The target is IagB, a type III secretion system invasion protein. The site is a mostly helical surface that also takes in two short loops.

Target sequence: MKRLLLLWLLLSQGALANCWDSAGHRYHVDPYLLFAIAKVESGMNPHAVGWNRDGTRDVGLMQINSIHFPELQRAGIDEARLMSEPCTSIRVGASILSGMINVYGNNWEAVGAYNAGLKKENYPQRMVYARKVWQTYQHIKTRPAY

Starting antibody Fv: VH: QVQLQESGPGLVKPSETLSLTCTVSGFSISSYSWHWVRQAPGKGLEWLGVIDGRGRILYNTPFTSRLTISVDTSKNQFSLKLSSVTAADTAVYYCARLGILGDAHWGQGTLVTVSS VL: EIVLTQSPDFQSVTPKEKVTITCRASQSVMEFLHWYQQKPDQSPKLLIKHASELVSGIPSRFSGSGSGTDFTLTINSLEAEDAATYYCQQDLSSPLTFGQGTKLEIK

Structure prediction before any mutation:
Amino acid sequence: MKRLLLLWLLLSQGALANCWDSAGHRYHVDPYLLFAIAKVESGMNPHAVGWNRDGTRDVGLMQINSIHFPELQRAGIDEARLMSEPCTSIRVGASILSGMINVYGNNWEAVGAYNAGLKKENYPQRMVYARKVWQTYQHIKTRPAY
Amino acid sequence: QVQLQESGPGLVKPSETLSLTCTVSGFSISSYSWHWVRQAPGKGLEWLGVIDGRGRILYNTPFTSRLTISVDTSKNQFSLKLSSVTAADTAVYYCARLGILGDAHWGQGTLVTVSS
Amino acid sequence: EIVLTQSPDFQSVTPKEKVTITCRASQSVMEFLHWYQQKPDQSPKLLIKHASELVSGIPSRFSGSGSGTDFTLTINSLEAEDAATYYCQQDLSSPLTFGQGTKLEIK
């Protein structure tokens, strides 16, 4: 029993670790940055749901906003998959971050835009989020991940 | 270990095109973003632009009309072309990998002189 | 564009003295400021990342401090080998920018 549980835990950790690298490679973003974003967005909870005042919601490990759901549905990705498939949430989050990098360049403002979007007036919110991700990354680095 | 090496002609005539290639070893060029930076003699460092493995490019504004950066994933290389050069373009040109998490790797640099 | 202004432009210093170099950003870069050392005919070498984090393999006599718009590179007990030009650099927003440089010479 304990050997089977330990083997399952090791396989689970290895499988998720591959998803960070795979998504990072596919979307040309740093896998450690994706991990830090997940930690900030959901605390690594693949079932997290946040509700926004505009009637939208953020779902899953990477907190994917429901404004993306029509496009994702056309790609065969529904809300249930974003919550039940952590690797799908990671890939979608990497795609969103990649889009922000396309707008802002490979810099910390692009990281801020993952959360605060592209509106000119949201510059302060982009800075707040960027700093939060950086602080979280510093904490992860000093306490080696699984 | 990641290594970057610039190559290209050291002398270019005014009004012609400066052309450089950066060869990357020890790492796949398709995975990260790759920068060109230059330094005129006795002057500071000047960022020219960046390209990633998908070919997404951002140029520094003064160079948008003259600068072309490209990537060749089959050779693990990325390249710079700067058209209509003048003496002001005389500089040491560096290729670099500059990660926002603090990972920085620089080529050795290559001097390009623009002279008649 | 975020302009980085270093001070001083040049300093002649005696070995074993403490050296302080400043960098001021035209707008807040938070902690996203880095320090490079460049010796003659060499490429830049990263010393300090994210304002205060010493890069592995860099001597502990180097330190960085600051946040927002005002940053300091400190060399405690200068060594002869520290004669170089020092640059600050930000990667908060494009374009990436460098300070104009501070040249240190050993007297």

Antibody residues are marked HC (heavy chain) or LC (light chain) and numbered sequentially along each chain; unmarked residues belong to IagB. Every structure and binding outcome here is a computer prediction, not a measurement.

Is this binder improved by HC L101I with LC H50I?

It appears not; predicted binding worsens sharply. In the parent sequence, the best design so far, HC Leu101 in CDR-H3 rests against Asp30, Trp108 and Tyr137, while LC His50 in CDR-L2 hydrogen-bonds to Trp134. Isoleucine changes the shape of the first and cannot make the bond of the second. The variant cannot be placed reliably, so either could be responsible.

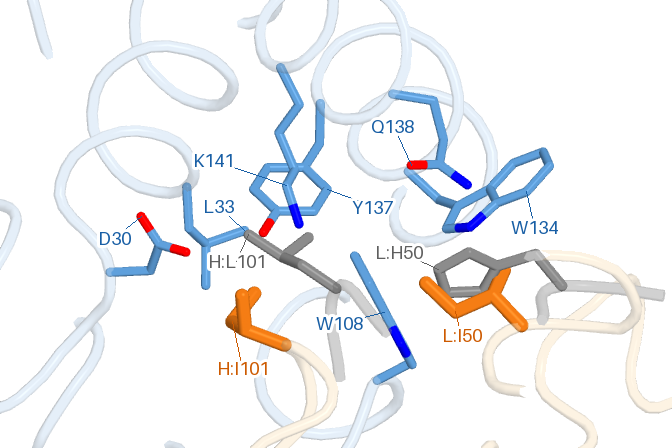
HC L101I and LC H50I near Trp108, Trp134 and Tyr137, with old side chains gray, new ones orange and target residues blue. Dashes in these pictures mark polar contacts in a single prediction; the text counts only contacts that most of the models share.

Does HC S33T/L101F with LC S28W/K49Y lose or gain affinity relative to the parent sequence?

It is predicted to lose affinity. HC Ser33 and LC Ser28 only graze the target, and replacing framework LC Lys49 should ease repulsion from Lys141. Phenylalanine may crowd the space HC Leu101 occupies, but without a dependable structure that remains a guess.

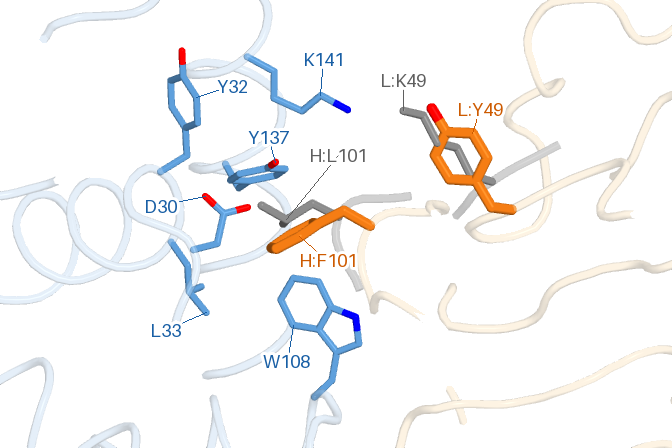
HC L101F and LC K49Y with Trp108, Tyr137 and Lys141.

What is the expected binding outcome of LC M30L/E31L/H50V/S94V?

Probably diminished binding. The parent has a salt bridge from LC Glu31 to Arg131, and hydrogen bonds from LC His50 to Trp134 and from LC Ser94 to Asn107 and the Tyr104 backbone. Nonpolar side chains cannot supply these, a plausible cause, although the new arrangement is uncertain.

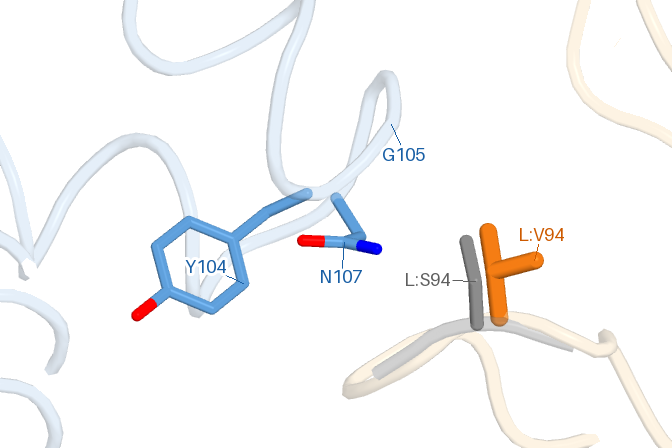
LC S94V, overlaid on the parent's pose, beside Tyr104 and Asn107.

Is this binder improved by HC D52Q?

It appears so, with a large predicted gain. HC Asp52 in CDR-H2 hardly reaches His28. Glutamine lies against Ile101 and Gly105 and hydrogen-bonds to the backbones of Ile101 and Asn106, suggesting that a longer, neutral hydrogen-bond donor suits this spot. This design becomes the parent sequence.

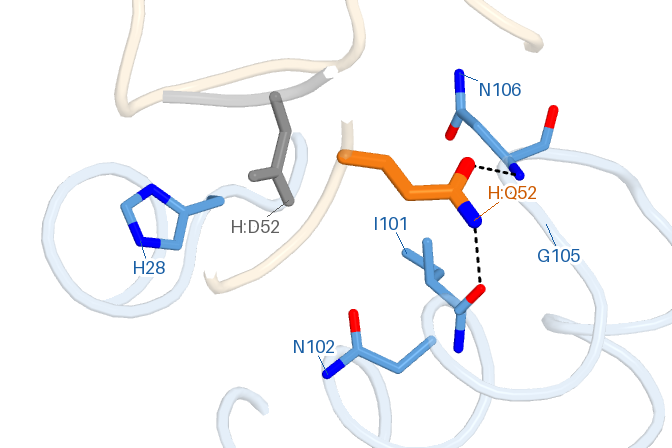
HC D52Q among His28, Ile101, Gly105 and Asn106.

Could you tell me whether HC S31R/Y32R loses or gains affinity?

It gains a great deal of predicted affinity. In CDR-H1, HC Arg31 trades serine's hydrogen bond to His25 for packing there and a salt bridge to Asp21. HC Arg32 keeps tyrosine's contact with Asp30 and adds a salt bridge, so both seem to complement an acidic patch. HC Gln52 meanwhile exchanges its bonds to the target backbone for one to Ser98. Both substitutions are carried forward.

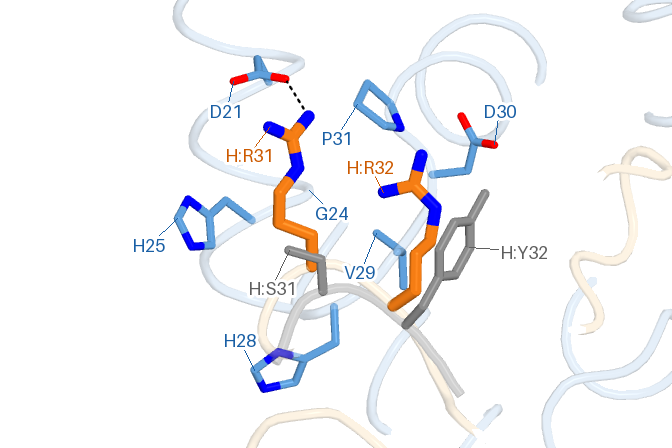
HC S31R/Y32R with Asp21, His25 and Asp30.

What is the expected binding outcome of LC S93Y?

Probably much diminished binding. LC Ser93 in CDR-L3 hydrogen-bonds to Glu109. No trustworthy placement emerges for the variant; tyrosine may be too bulky to put its hydroxyl in the same spot.

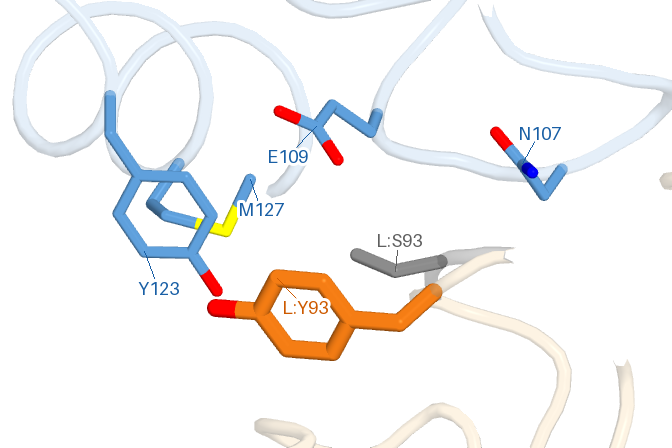
LC S93Y, overlaid on the parent's pose, near Glu109, Tyr123 and Met127.

Is this binder improved by LC F32Y/D91N?

It appears not; modelled binding worsens greatly. LC Tyr32 keeps phenylalanine's contacts with Trp108, Ala130 and Trp134 and adds hydrogen bonds to the Ala130 and Arg131 backbones. LC Asn91 retains the backbone bond to Trp108 and also meets Asn107. These local gains do not explain the result, though neighbouring LC Leu92 loses its backbone bond to Trp108, which may matter.

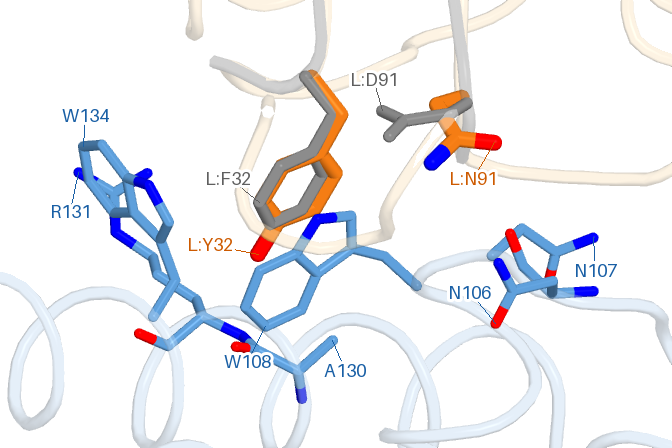
LC F32Y/D91N with Asn107, Trp108, Ala130 and Trp134.

Does HC R31N lose or gain affinity relative to the parent sequence?

It loses heavily in computed affinity. Asparagine still touches His25 and hydrogen-bonds to it, but the Asp21 salt bridge disappears, as does the bridge from HC Arg32 to Asp30. This lone substitution suggests that HC Arg31 helps hold the loop against both aspartates.

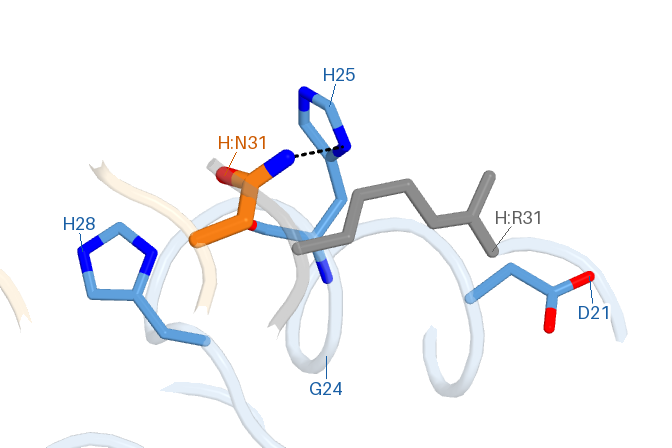
HC R31N beside Asp21 and His25.

What is the expected binding outcome of HC L101Y?

Probably far weaker binding. The parent's leucine nestles among Asp30, Tyr32, Leu33, Trp108 and Tyr137. The variant's geometry is unresolved, but this pocket seems to favor leucine's size and shape, consistent with the earlier designs containing isoleucine or phenylalanine here.

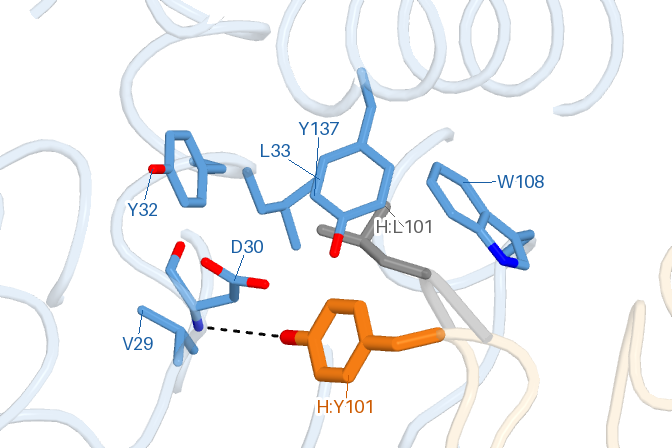
HC L101Y among Asp30, Tyr32, Leu33, Trp108 and Tyr137.

Is this binder improved by HC S30L/R32S?

It appears not; predicted binding worsens. HC Leu30 keeps the backbone bond to His28 and leans on His25 and His28, giving up serine's hydrogen bond to His25. HC Ser32 forfeits the Asp30 salt bridge and only brushes His28. The lost charge pairing is a likely cause, though it is not isolated.

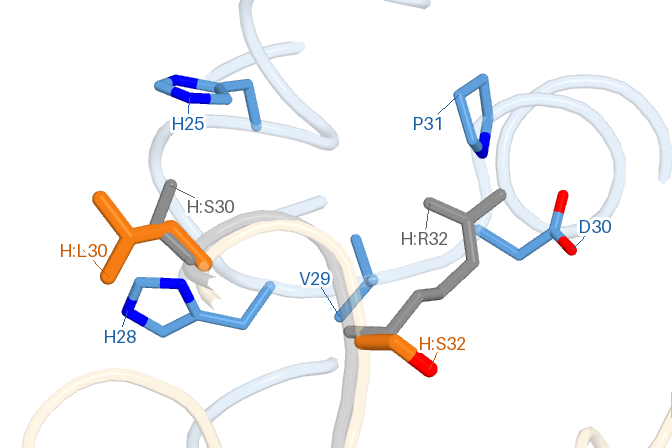
HC S30L/R32S with His25, His28 and Asp30.

Could you tell me whether HC S28D/S30A/R54Y/L58I loses or gains affinity?

It is predicted to gain affinity. HC Asp28 hydrogen-bonds to His25, which the serine it replaces scarcely reaches, while HC Ala30 drops its own His25 bond but keeps the backbone bond to His28. HC Tyr54 takes over arginine's contact with His28, and HC Ile58 turns a glancing touch on Tyr104 into packing. No single substitution can be credited, and all four join the parent sequence.

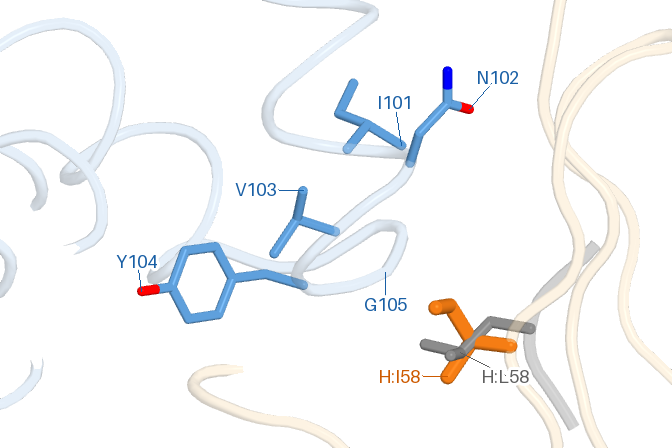
HC L58I beside Tyr104 and Gly105.

What is the expected binding outcome of HC S33R/I100T with LC M30G/D91N?

Probably greatly diminished binding. In the parent, HC Ser33 meets Asn106, HC Ile100 lies along Asn106 to Trp108, LC Met30 covers Met127 and Arg131, and LC Asp91 bonds to Trp108 through its backbone. Threonine and glycine remove nonpolar surface and arginine adds bulk, but no reliable complex shows which matters.

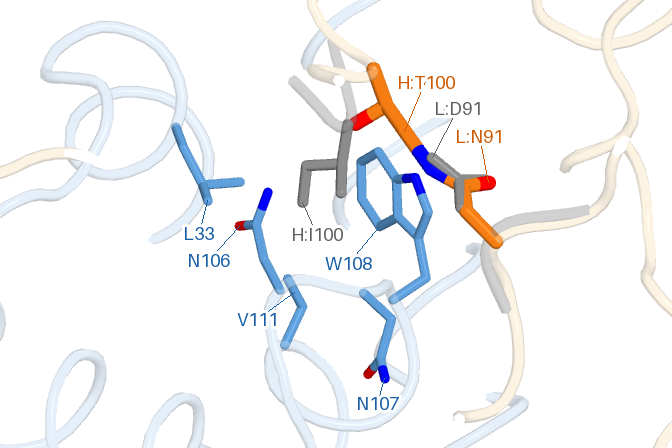
HC I100T and LC D91N, overlaid on the parent's pose, near Asn106, Asn107 and Trp108.

Is this binder improved by HC R31S/Q52L/G99T with LC E53H?

It appears not; computed binding worsens. HC Ser31 loses the Asp21 salt bridge, and HC Leu52 touches Ile101 but cannot bond to Ser98. HC Thr99, like glycine, only skims Asn106. LC His53 keeps the hydrogen bond to Gln138 but loses the Lys141 salt bridge. New hydrogen bonds from HC Tyr54 and HC Arg56 apparently fail to compensate.

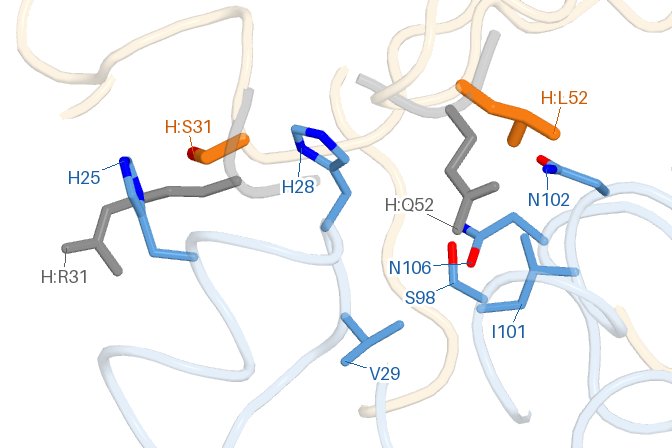
HC R31S/Q52L with His25, His28, Ser98 and Ile101.

Does LC Q27S/E31K/E53T/S94T lose or gain affinity relative to the parent sequence?

It suffers a large predicted loss. The parent's LC Glu31 and LC Glu53 pair with Arg131 and Lys141, LC Gln27 bonds to Tyr123, and LC Ser94 to Tyr104 and Asn107. The new contacts are uncertain, but removing both acids and putting lysine near Arg131 plausibly spoils the charge match.

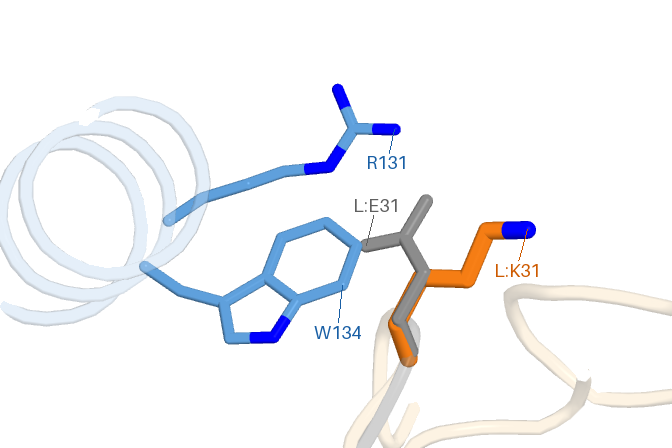
LC E31K, overlaid on the parent's pose, beside Arg131 and Trp134.

What is the expected binding outcome of HC R32E/L98I/L101F with LC F32Y?

Probably much poorer binding. The variant has no dependable structure, but glutamate would face Asp30 with a like charge where HC Arg32 forms a salt bridge. HC L101F and LC F32Y alter packing around Trp108, and both occur in earlier lower-ranked designs. HC Leu98 bonds to Asn106 through its backbone, so isoleucine's role is unclear.

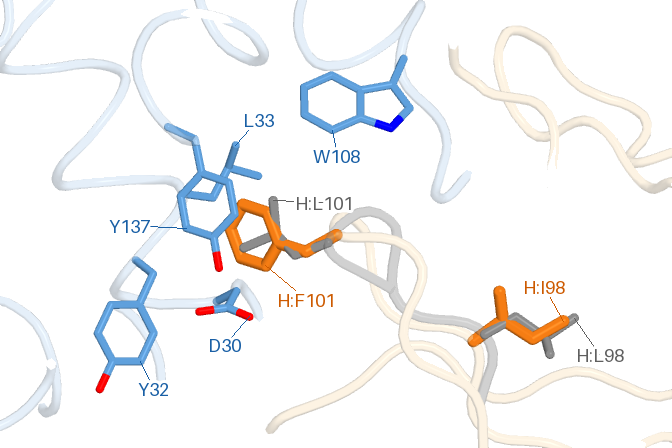
HC L98I/L101F, overlaid on the parent's pose, with Asp30, Trp108 and Tyr137.

Which design ranks highest overall?

It is the one carrying HC S28D/S30A/S31R/Y32R/D52Q/R54Y/L58I with an unchanged LC. It is predicted to bind far better than the start, and its interface is modelled with confidence.

Its sequence is: VH: QVQLQESGPGLVKPSETLSLTCTVSGFDIARRSWHWVRQAPGKGLEWLGVIQGYGRIIYNTPFTSRLTISVDTSKNQFSLKLSSVTAADTAVYYCARLGILGDAHWGQGTLVTVSS VL: EIVLTQSPDFQSVTPKEKVTITCRASQSVMEFLHWYQQKPDQSPKLLIKHASELVSGIPSRFSGSGSGTDFTLTINSLEAEDAATYYCQQDLSSPLTFGQGTKLEIK

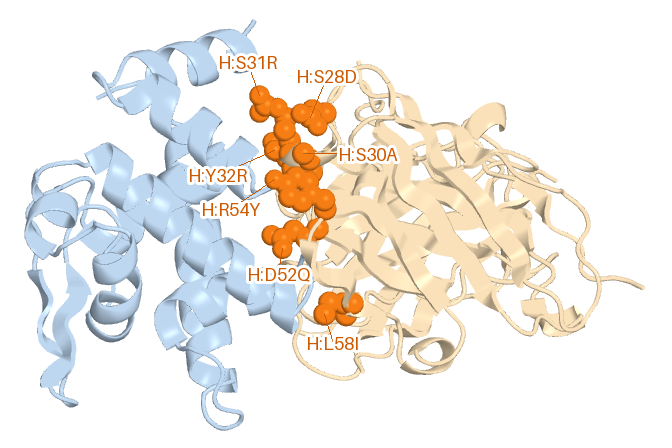
The whole final complex, with IagB pale blue, the antibody pale orange and side chains that differ from the start as orange spheres.

What does this target want from a binder?

The predictions favor matched charges: arginines at HC 31 and 32 facing Asp21 and Asp30, and glutamates at LC 31 and 53 facing Arg131 and Lys141. Around Trp108 they favor nonpolar packing from HC Ile100, HC Leu101 and LC Phe32. They also prefer a long, neutral amide at HC 52 and a small hydroxyl at LC 93. The evidence is cleanest for HC Arg31, HC Gln52, HC Leu101 and LC Ser93, whose positions are each varied alone; the rest is inferred from combined substitutions.

They disfavor aromatic rings at HC 101 or LC 93, removing or reversing the paired charges, and making the LC's polar contacts nonpolar. Extra hydrogen bonds alone do not assure a better prediction.